User: The target is a peptidyl-prolyl cis-trans isomerase: MYKLAAAFALLASPALATGLQIEIEGEGANGTVTVDLFDDLAPKHVEQISTLAAEGKYDGVVFHRVIDGFMAQTGDVEHGRLGSDLRRAGTGGSDRPDLPAEFSDFNYDRGVVGMARAQDPNSANSQFFIMFAPGPFLNGQYTVVGQVTDGMDIVDAIKRGDGPNGAVIGQPDVMKKVTVTE

The starting design is a 91-residue minibinder: MNITDEELRKVFRKADPKASDEDIEEMVEFIQKQIKGREEDPNPELYKPNIAQPEIPVADYTYVLLVKDYGVDQESATEALKEVYKILLSR

Backbone model:
């Protein structure tokens, strides 16, 4: 007799709602930001981000590039770590493979979290950004991975970059702890 | 990489036809400042195509400037961004 256990196991699987709690500390922003991750829109990106977070790889990673009126960028787990040579922040990624693009029709509005990449659409790895304001020039060209559901006032306070290309001069704000949530 | 003041004036006048001449010169000065800052950056790796960031930082500053500081509609600012990008890539 073929079992219904496979159907029941599939029903138990829909609890794949994934999120992050990002504890931020620094001269600008201090507090916790809650992010809902869109595993239906960007399953490979969400898996990579949540795996890196669960492994503690985002802990101590700074917001290295912050452009007022645009976005705050972070997630360089290789070169963006507090206490390292931050002049290379933005050039690195994780030991995991680069990700294929997972573009969608989800628009880049305030609070949207997008996946940073180089010119190659299939070059995203670990870096991501949080939008301060709408950025429609990104629509359909950068993978949307989630959105902030609580703590946009903390995001708004992230120390802005005064350096070239929006680089944060002095001590950037840091993701002290990044926790995967259900 | 460079873009002339006159090229920028043409782009910005098209994006914001009602802007005063003073506003246009402020836009030009701001973008030229961002270009100069990029050229003087001791870490040129941040500007290679294989760096995880939006394509050309000067282009995204163009959009942000027009929308945030001058109230230009998003479609017009996006077209200005594309035009600045096209000019910079032709160099």
């Amino acid at each position: 007799m073929y079992k219904l256990a496979a159907a029941f196991a599939l029903l138990a699987s829909p609890a794949l709602a994934t999120g992050l709690q990002i504890e931020i500390e620094g001269e600008g922003a201090n507090g916790t930001v809650t992010v809902d991750l869109f595993d239906d829109l960007a399953p490979k990106h969400v898996e990579q981000i949540s795996t890196l977070a669960a492994e503690g790889k985002y802990d101590g990673v700074v917001f290295h590039r912050v452009i007022d009126g645009f976005m705050a960028q972070t997630g360089d787990v290789e070169h963006g770590r507090l206490g390292s040579d931050l002049r290379r922040a933005g050039t690195g990624g994780s030991d995991r493979p680069d990700l294929p693009a997972e573009f969608s029709d989800f628009n880049y509005d305030r609070g949207v979290v997008g996946m940073a990449r180089a010119q190659d659409p299939n070059s995203a790895n670990s870096q991501f950004f949080i939008m301060f304001a709408p950025g429609p020039f990104l629509n359909g060209q950068y993978t949307v991975v989630g959105q902030v559901t609580d703590g946009m006032d903390i995001v708004d306070a992230i120390k802005r970059g005064d350096g070239p290309n929006g680089a944060v001069i002095g001590q950037p704000d840091v993701m002290k702890k990044v926790t995967v949530t259900e | 990489m460079n873009i002339t003041d006159e090229e920028l004036r043409k782009v910005f006048r098209k994006a914001d036809p009602k802007a005063s001449d003073e506003d246009i010169e402020e836009m030009v000065e701001f973008i030229q400042k961002q270009i100069k800052g990029r050229e003087e950056d001791p870490n040129p790796e941040l500007y290679k195509p294989n760096i995880a960031q939006p394509e050309i930082p000067v282009a995204d500053y163009t959009y942000v400037l027009l929308v945030k500081d001058y109230g230009v509609d998003q479609e017009s600012a996006t077209e200005a961004l594309k035009e600045v990008y096209k000019i910079l890539l032709s160099r």

Where do they meet?

Reply: The binder's fourth helix lies across target Arg65, Ile67, Phe70 and Phe137. The preceding loop reaches target Thr91, Ala116 and Gln119, and the fifth helix meets target Pro136 and Phe137. All structures and binding effects here, however plausible, are computed rather than measured.

User: Each round mutates the baseline, the best binder so far. What does proline 57 to leucine do?

Reply: Predicted affinity falls, so the start remains the baseline. Pro57, in the fourth helix, rests against target Asn165. The leucine variant cannot be placed reliably, leaving no contacts to explain the loss.

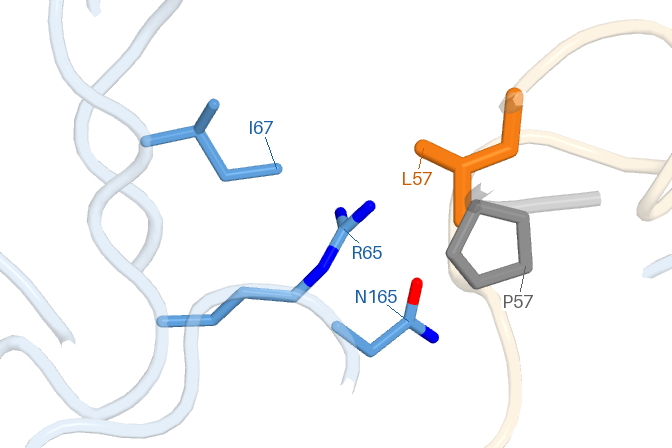
Proline 57 to leucine near target Arg65, Ile67 and Asn165, with the old side chain gray, the new orange and target residues blue. In every panel, a dashed line is a polar contact in that particular model; the text counts only contacts that most of the models share.

User: What about isoleucine 51 to methionine, proline 57 to leucine and aspartate 60 to isoleucine together?

Reply: That is a large predicted gain, and all three enter the baseline. The binder shifts, and loop residue 51 leaves target Thr91 for Phe129 and Tyr142, adding a backbone hydrogen bond to target Arg65. Leu57 still meets target Asn165. In the fourth helix, residue 60 loses its salt bridge to target Arg65 but stays against Phe70 and Phe137, rings that probably prefer a nonpolar neighbor. No single mutation can take the credit.

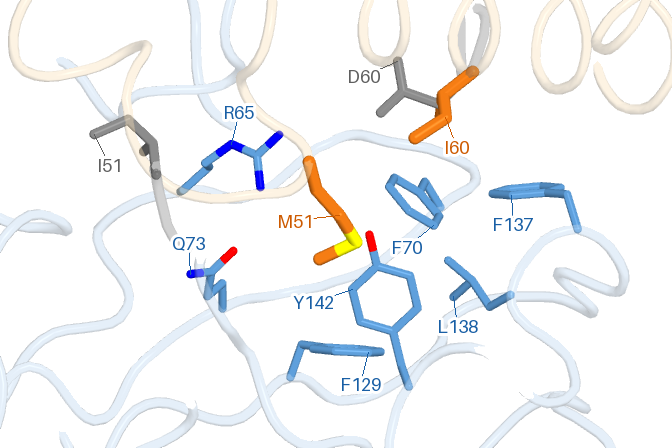
Isoleucine 51 to methionine and aspartate 60 to isoleucine, with the old binder overlaid on the new pose, near target Arg65, Phe70, Phe129 and Phe137.

User: And isoleucine 56 to phenylalanine?

Reply: Predicted affinity rises, and the mutation is kept. Ile56, in the fourth helix, has no stable target contact, whereas phenylalanine grazes target Phe137 and Tyr142. Its longer reach may help cover this aromatic patch.

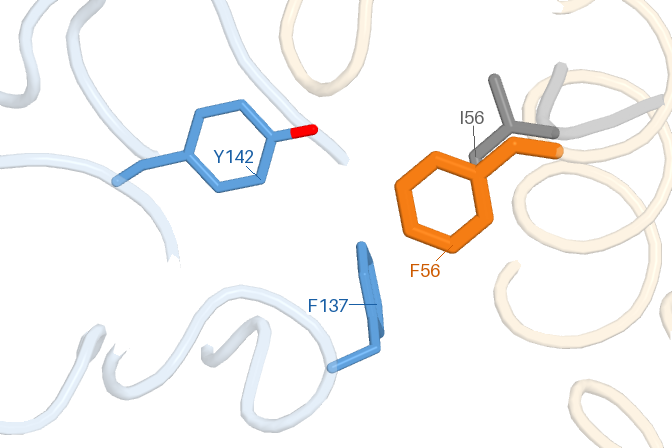
Isoleucine 56 to phenylalanine beside target Phe137 and Tyr142.

User: How do asparagine 43 to glutamine, tyrosine 47 to arginine and tyrosine 63 to glutamine fare?

Reply: They bring a large predicted loss and are dropped. Loop residue 43 loses a faint contact with target Arg87, while Arg47, in the third helix, newly brushes target Thr91. Residue 63, in the fourth helix, keeps target Phe137 but loses Pro136. Removing a ring from that proline may be costly, though this round does not isolate it.

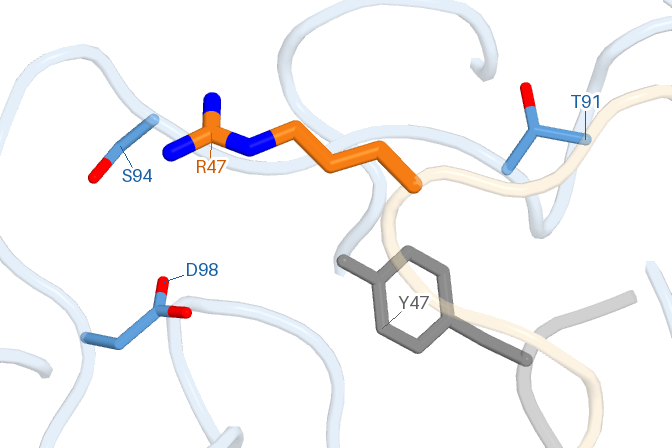
Tyrosine 47 to arginine, overlaid near target Thr91, Ser94 and Asp98.

User: What happens with lysine 68 to tyrosine?

Reply: Predicted affinity is far lower, so lysine stays. From the fourth helix, it forms a salt bridge with target Asp68 and lies against Gly69. Tyrosine meets target Ala133 instead. The lost charge pair is the likely cause, despite a new hydrogen bond from binder Asn50 to target Arg65.

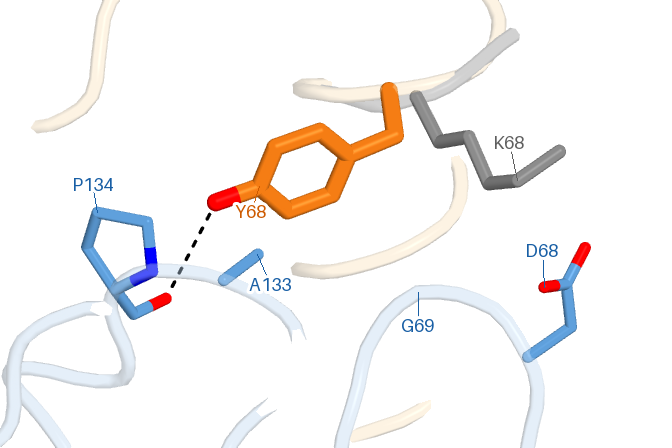
Lysine 68 to tyrosine near target Asp68, Gly69 and Ala133.

User: And methionine 51 to tryptophan, isoleucine 60 to valine and leucine 81 to proline?

Reply: The set is predicted to be very damaging and is discarded. Met51 only grazes target Arg117 in this baseline's model, while tryptophan nestles among target Phe70, Met71, Phe129, Leu138 and Tyr142. Residues 60 and 81 keep their partners, so the contacts do not explain the loss. Proline, lacking a backbone amide hydrogen, may disrupt the fifth helix.

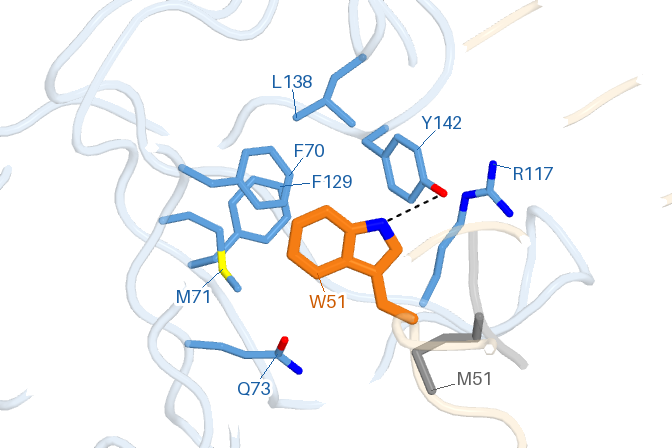
Methionine 51 to tryptophan among target Phe70, Met71, Phe129 and Tyr142.

User: What about glutamate 45 to serine, tyrosine 63 to leucine and leucine 81 to tyrosine?

Reply: Predicted affinity decreases sharply, and the baseline stands. Residue 45, in the third helix, stops brushing target Thr91, and residue 81 stays on target Phe137. Residue 63 again loses target Pro136, suggesting that its ring matters, although the accompanying mutations could also be responsible.

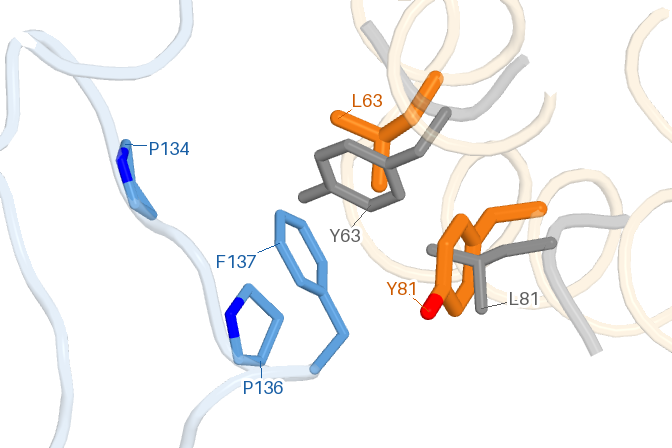
Tyrosine 63 to leucine and leucine 81 to tyrosine near target Pro134, Pro136 and Phe137.

User: How about asparagine 43 to tryptophan, tyrosine 61 to phenylalanine and glutamine 74 to histidine?

Reply: The result is a predicted loss, so none is kept. Residue 43 trades target Arg87 for Asn165. His74, in the fifth helix, settles on target Pro134 but no longer skims Pro136. Phe61, in the fourth helix, still meets target Ile67 but lacks tyrosine's hydrogen-bonding hydroxyl. The contacts point to no clear cause.

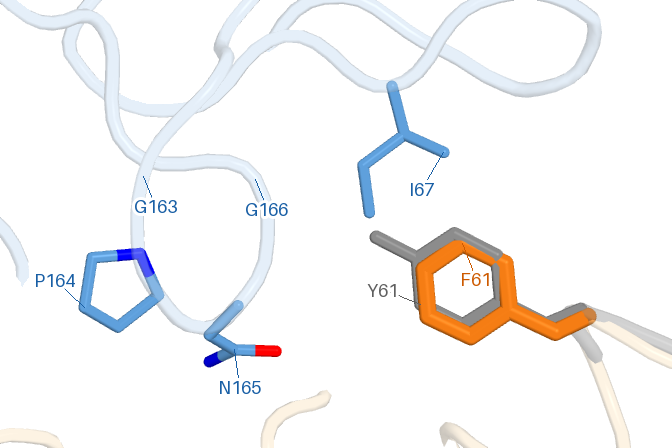
Tyrosine 61 to phenylalanine near target Ile67 and Pro164.

User: And arginine 38 to tryptophan, valine 64 to glutamate and leucine 81 to phenylalanine?

Reply: Predicted affinity falls steeply, leaving the baseline in place. Trp38, in the second helix, sits more firmly on target Pro164 and Asn165, and Phe81 retains target Phe137. In the fourth helix, Val64's close fit against target Gly69 becomes glutamate's loose contact with Asp68, Gly69 and Phe70, and binder Tyr61 loses target Ile67. Repulsion between the two acids may contribute.

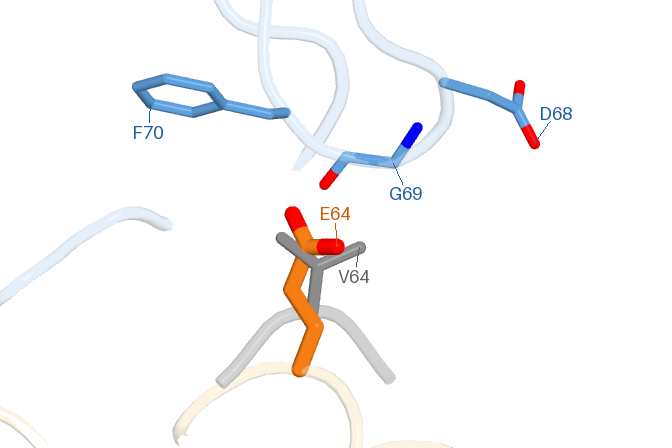
Valine 64 to glutamate beside target Asp68, Gly69 and Phe70.

User: What does leucine 46 to aspartate do?

Reply: Predicted affinity is about the same, and leucine stays. From the third helix it only skims target Ala89, Thr91 and Asn165. Aspartate gives up those contacts, which apparently contribute little.

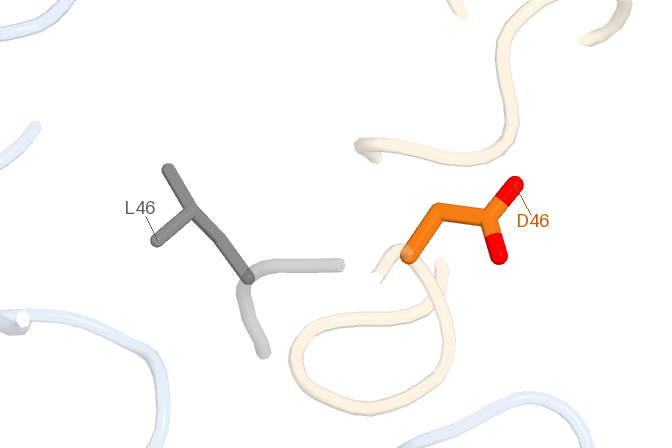
Leucine 46 to aspartate in overlay, with no target residue close enough to draw.

User: And glutamine 53 to asparagine?

Reply: It is predicted to be tolerated, without displacing the baseline. Either amide in this loop lightly touches target Gln119, so side-chain length seems unimportant.

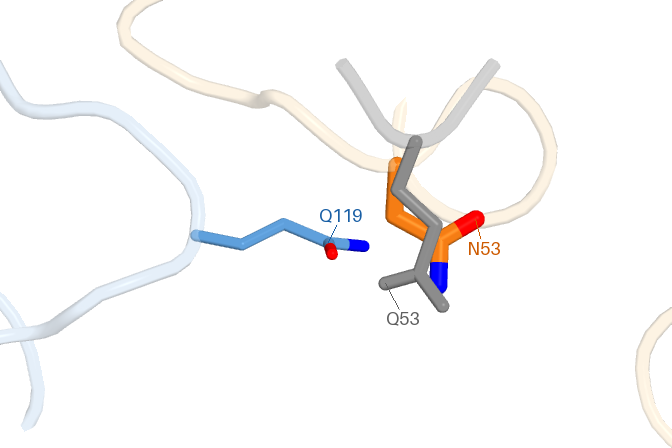
Glutamine 53 to asparagine beside target Gln119.

User: What about asparagine 43 to glutamate?

Reply: Predicted affinity hardly moves, so asparagine remains. Glutamate loses the glancing contact with target Arg87 and forms no lasting salt bridge, despite their opposite charges.

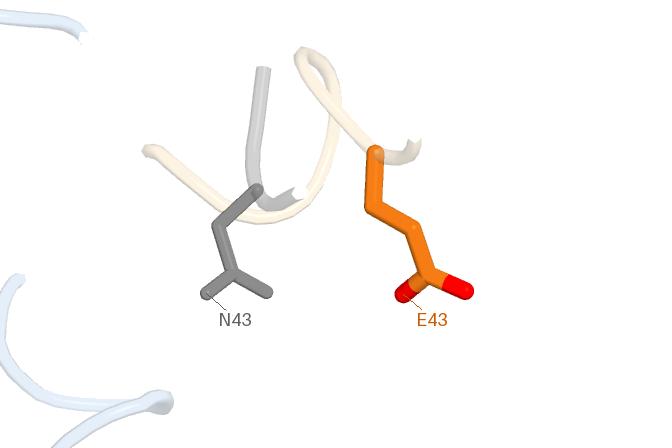
Asparagine 43 to glutamate in overlay, with no target residue within drawing range.

User: How does methionine 51 to leucine fare?

Reply: There is no clear predicted gain or loss, and methionine stays. Leucine replaces a light touch on target Arg117 with packing against Phe70, Met71, Phe129 and Tyr142, plus a backbone hydrogen bond to that tyrosine. More contacts need not mean higher predicted affinity.

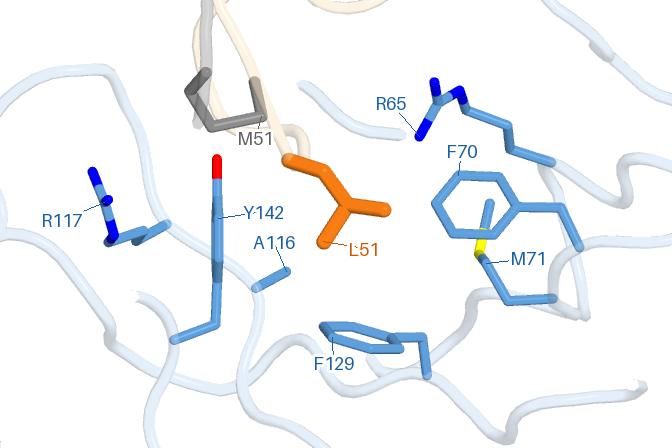
Methionine 51 to leucine, overlaid among target Phe70, Met71, Phe129 and Tyr142.

User: And lysine 48 to arginine, methionine 51 to glutamate and leucine 57 to lysine?

Reply: Predicted affinity is lower, and the set is dropped. The binder shifts, with Glu51 leaving target Arg117 to hydrogen-bond with Asn165, which binder residue 57 now merely grazes. Residue 48, in the third helix, has no stable target contact either way. The looser packing or altered pose may be responsible.

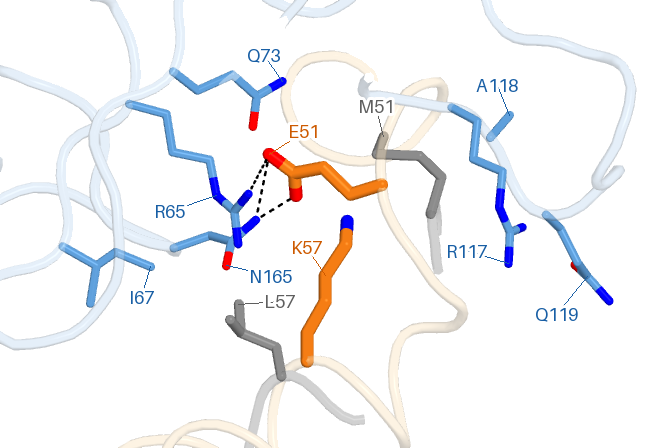
Methionine 51 to glutamate and leucine 57 to lysine near target Arg65, Arg117 and Asn165.

User: What happens with arginine 38 to isoleucine?

Reply: Predicted affinity increases greatly, making this the baseline. Arginine only brushes target Pro164 and Asn165, whereas isoleucine sits against the proline's nonpolar ring. Binder Asn50 also gains hydrogen bonds to target Gln119 and Tyr142, while binder Leu57 loses target Asn165. The benefit may therefore combine local packing with a better-seated loop.

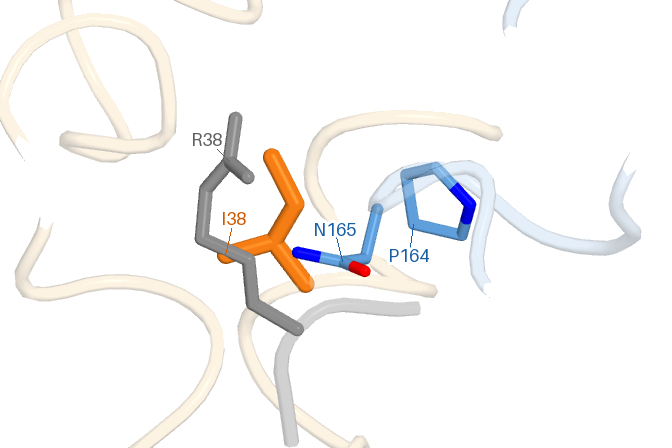
Arginine 38 to isoleucine beside target Pro164 and Asn165.

User: And methionine 51 to aspartate?

Reply: Predicted affinity is essentially unchanged, so methionine is retained. In this baseline it lies against target Phe129, Leu138 and Tyr142. Aspartate keeps only the tyrosine of those three, but adds a backbone hydrogen bond to it and a salt bridge with target Arg65. These may offset both the lost packing and a lost hydrogen bond between binder Asn50 and target Gln119.

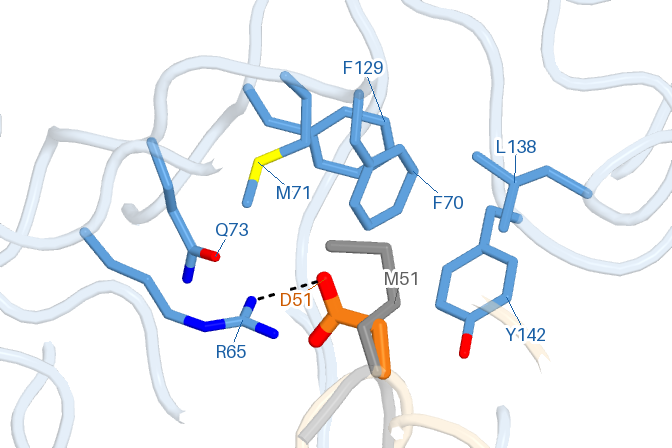
Methionine 51 to aspartate near target Arg65, Phe129, Leu138 and Tyr142.

User: Which design comes out best overall?

Reply: The one carrying Ile38, Met51, Phe56, Leu57 and Ile60, with predicted affinity far higher than the start's: MNITDEELRKVFRKADPKASDEDIEEMVEFIQKQIKGIEEDPNPELYKPNMAQPEFLVAIYTYVLLVKDYGVDQESATEALKEVYKILLSR

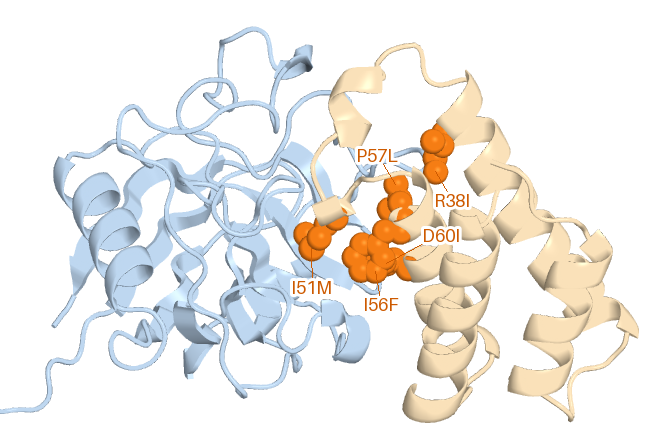
The final complex, with the target pale blue, the binder pale orange and side chains that differ from the start as orange spheres.

User: What does this target want from a binder?

Reply: The predictions favor nonpolar cover for its aromatic patch: binder Ile60 on target Phe70 and Phe137, binder Phe56 on target Leu138 and Tyr142, and binder Leu81 on target Phe137. Around it, they favor a compact hydrophobic residue at binder position 38 against target Pro164, and a positive charge at 68 facing target Asp68. Single mutations support the choices at 38, 56 and 68. Tyrosines at 61 and 63 and a small nonpolar residue at 64 also look useful, though that evidence comes from combined mutations.

Binder Asn50 supplies hydrogen bonds from the loop, position 51 accepts methionine, leucine or aspartate, and positions 43, 46 and 53 tolerate the single mutations tried. The predictions argue against breaking the Lys68 salt bridge and, less certainly, against removing the ring at 63, placing an acid at 64 or putting proline into the helix at 81.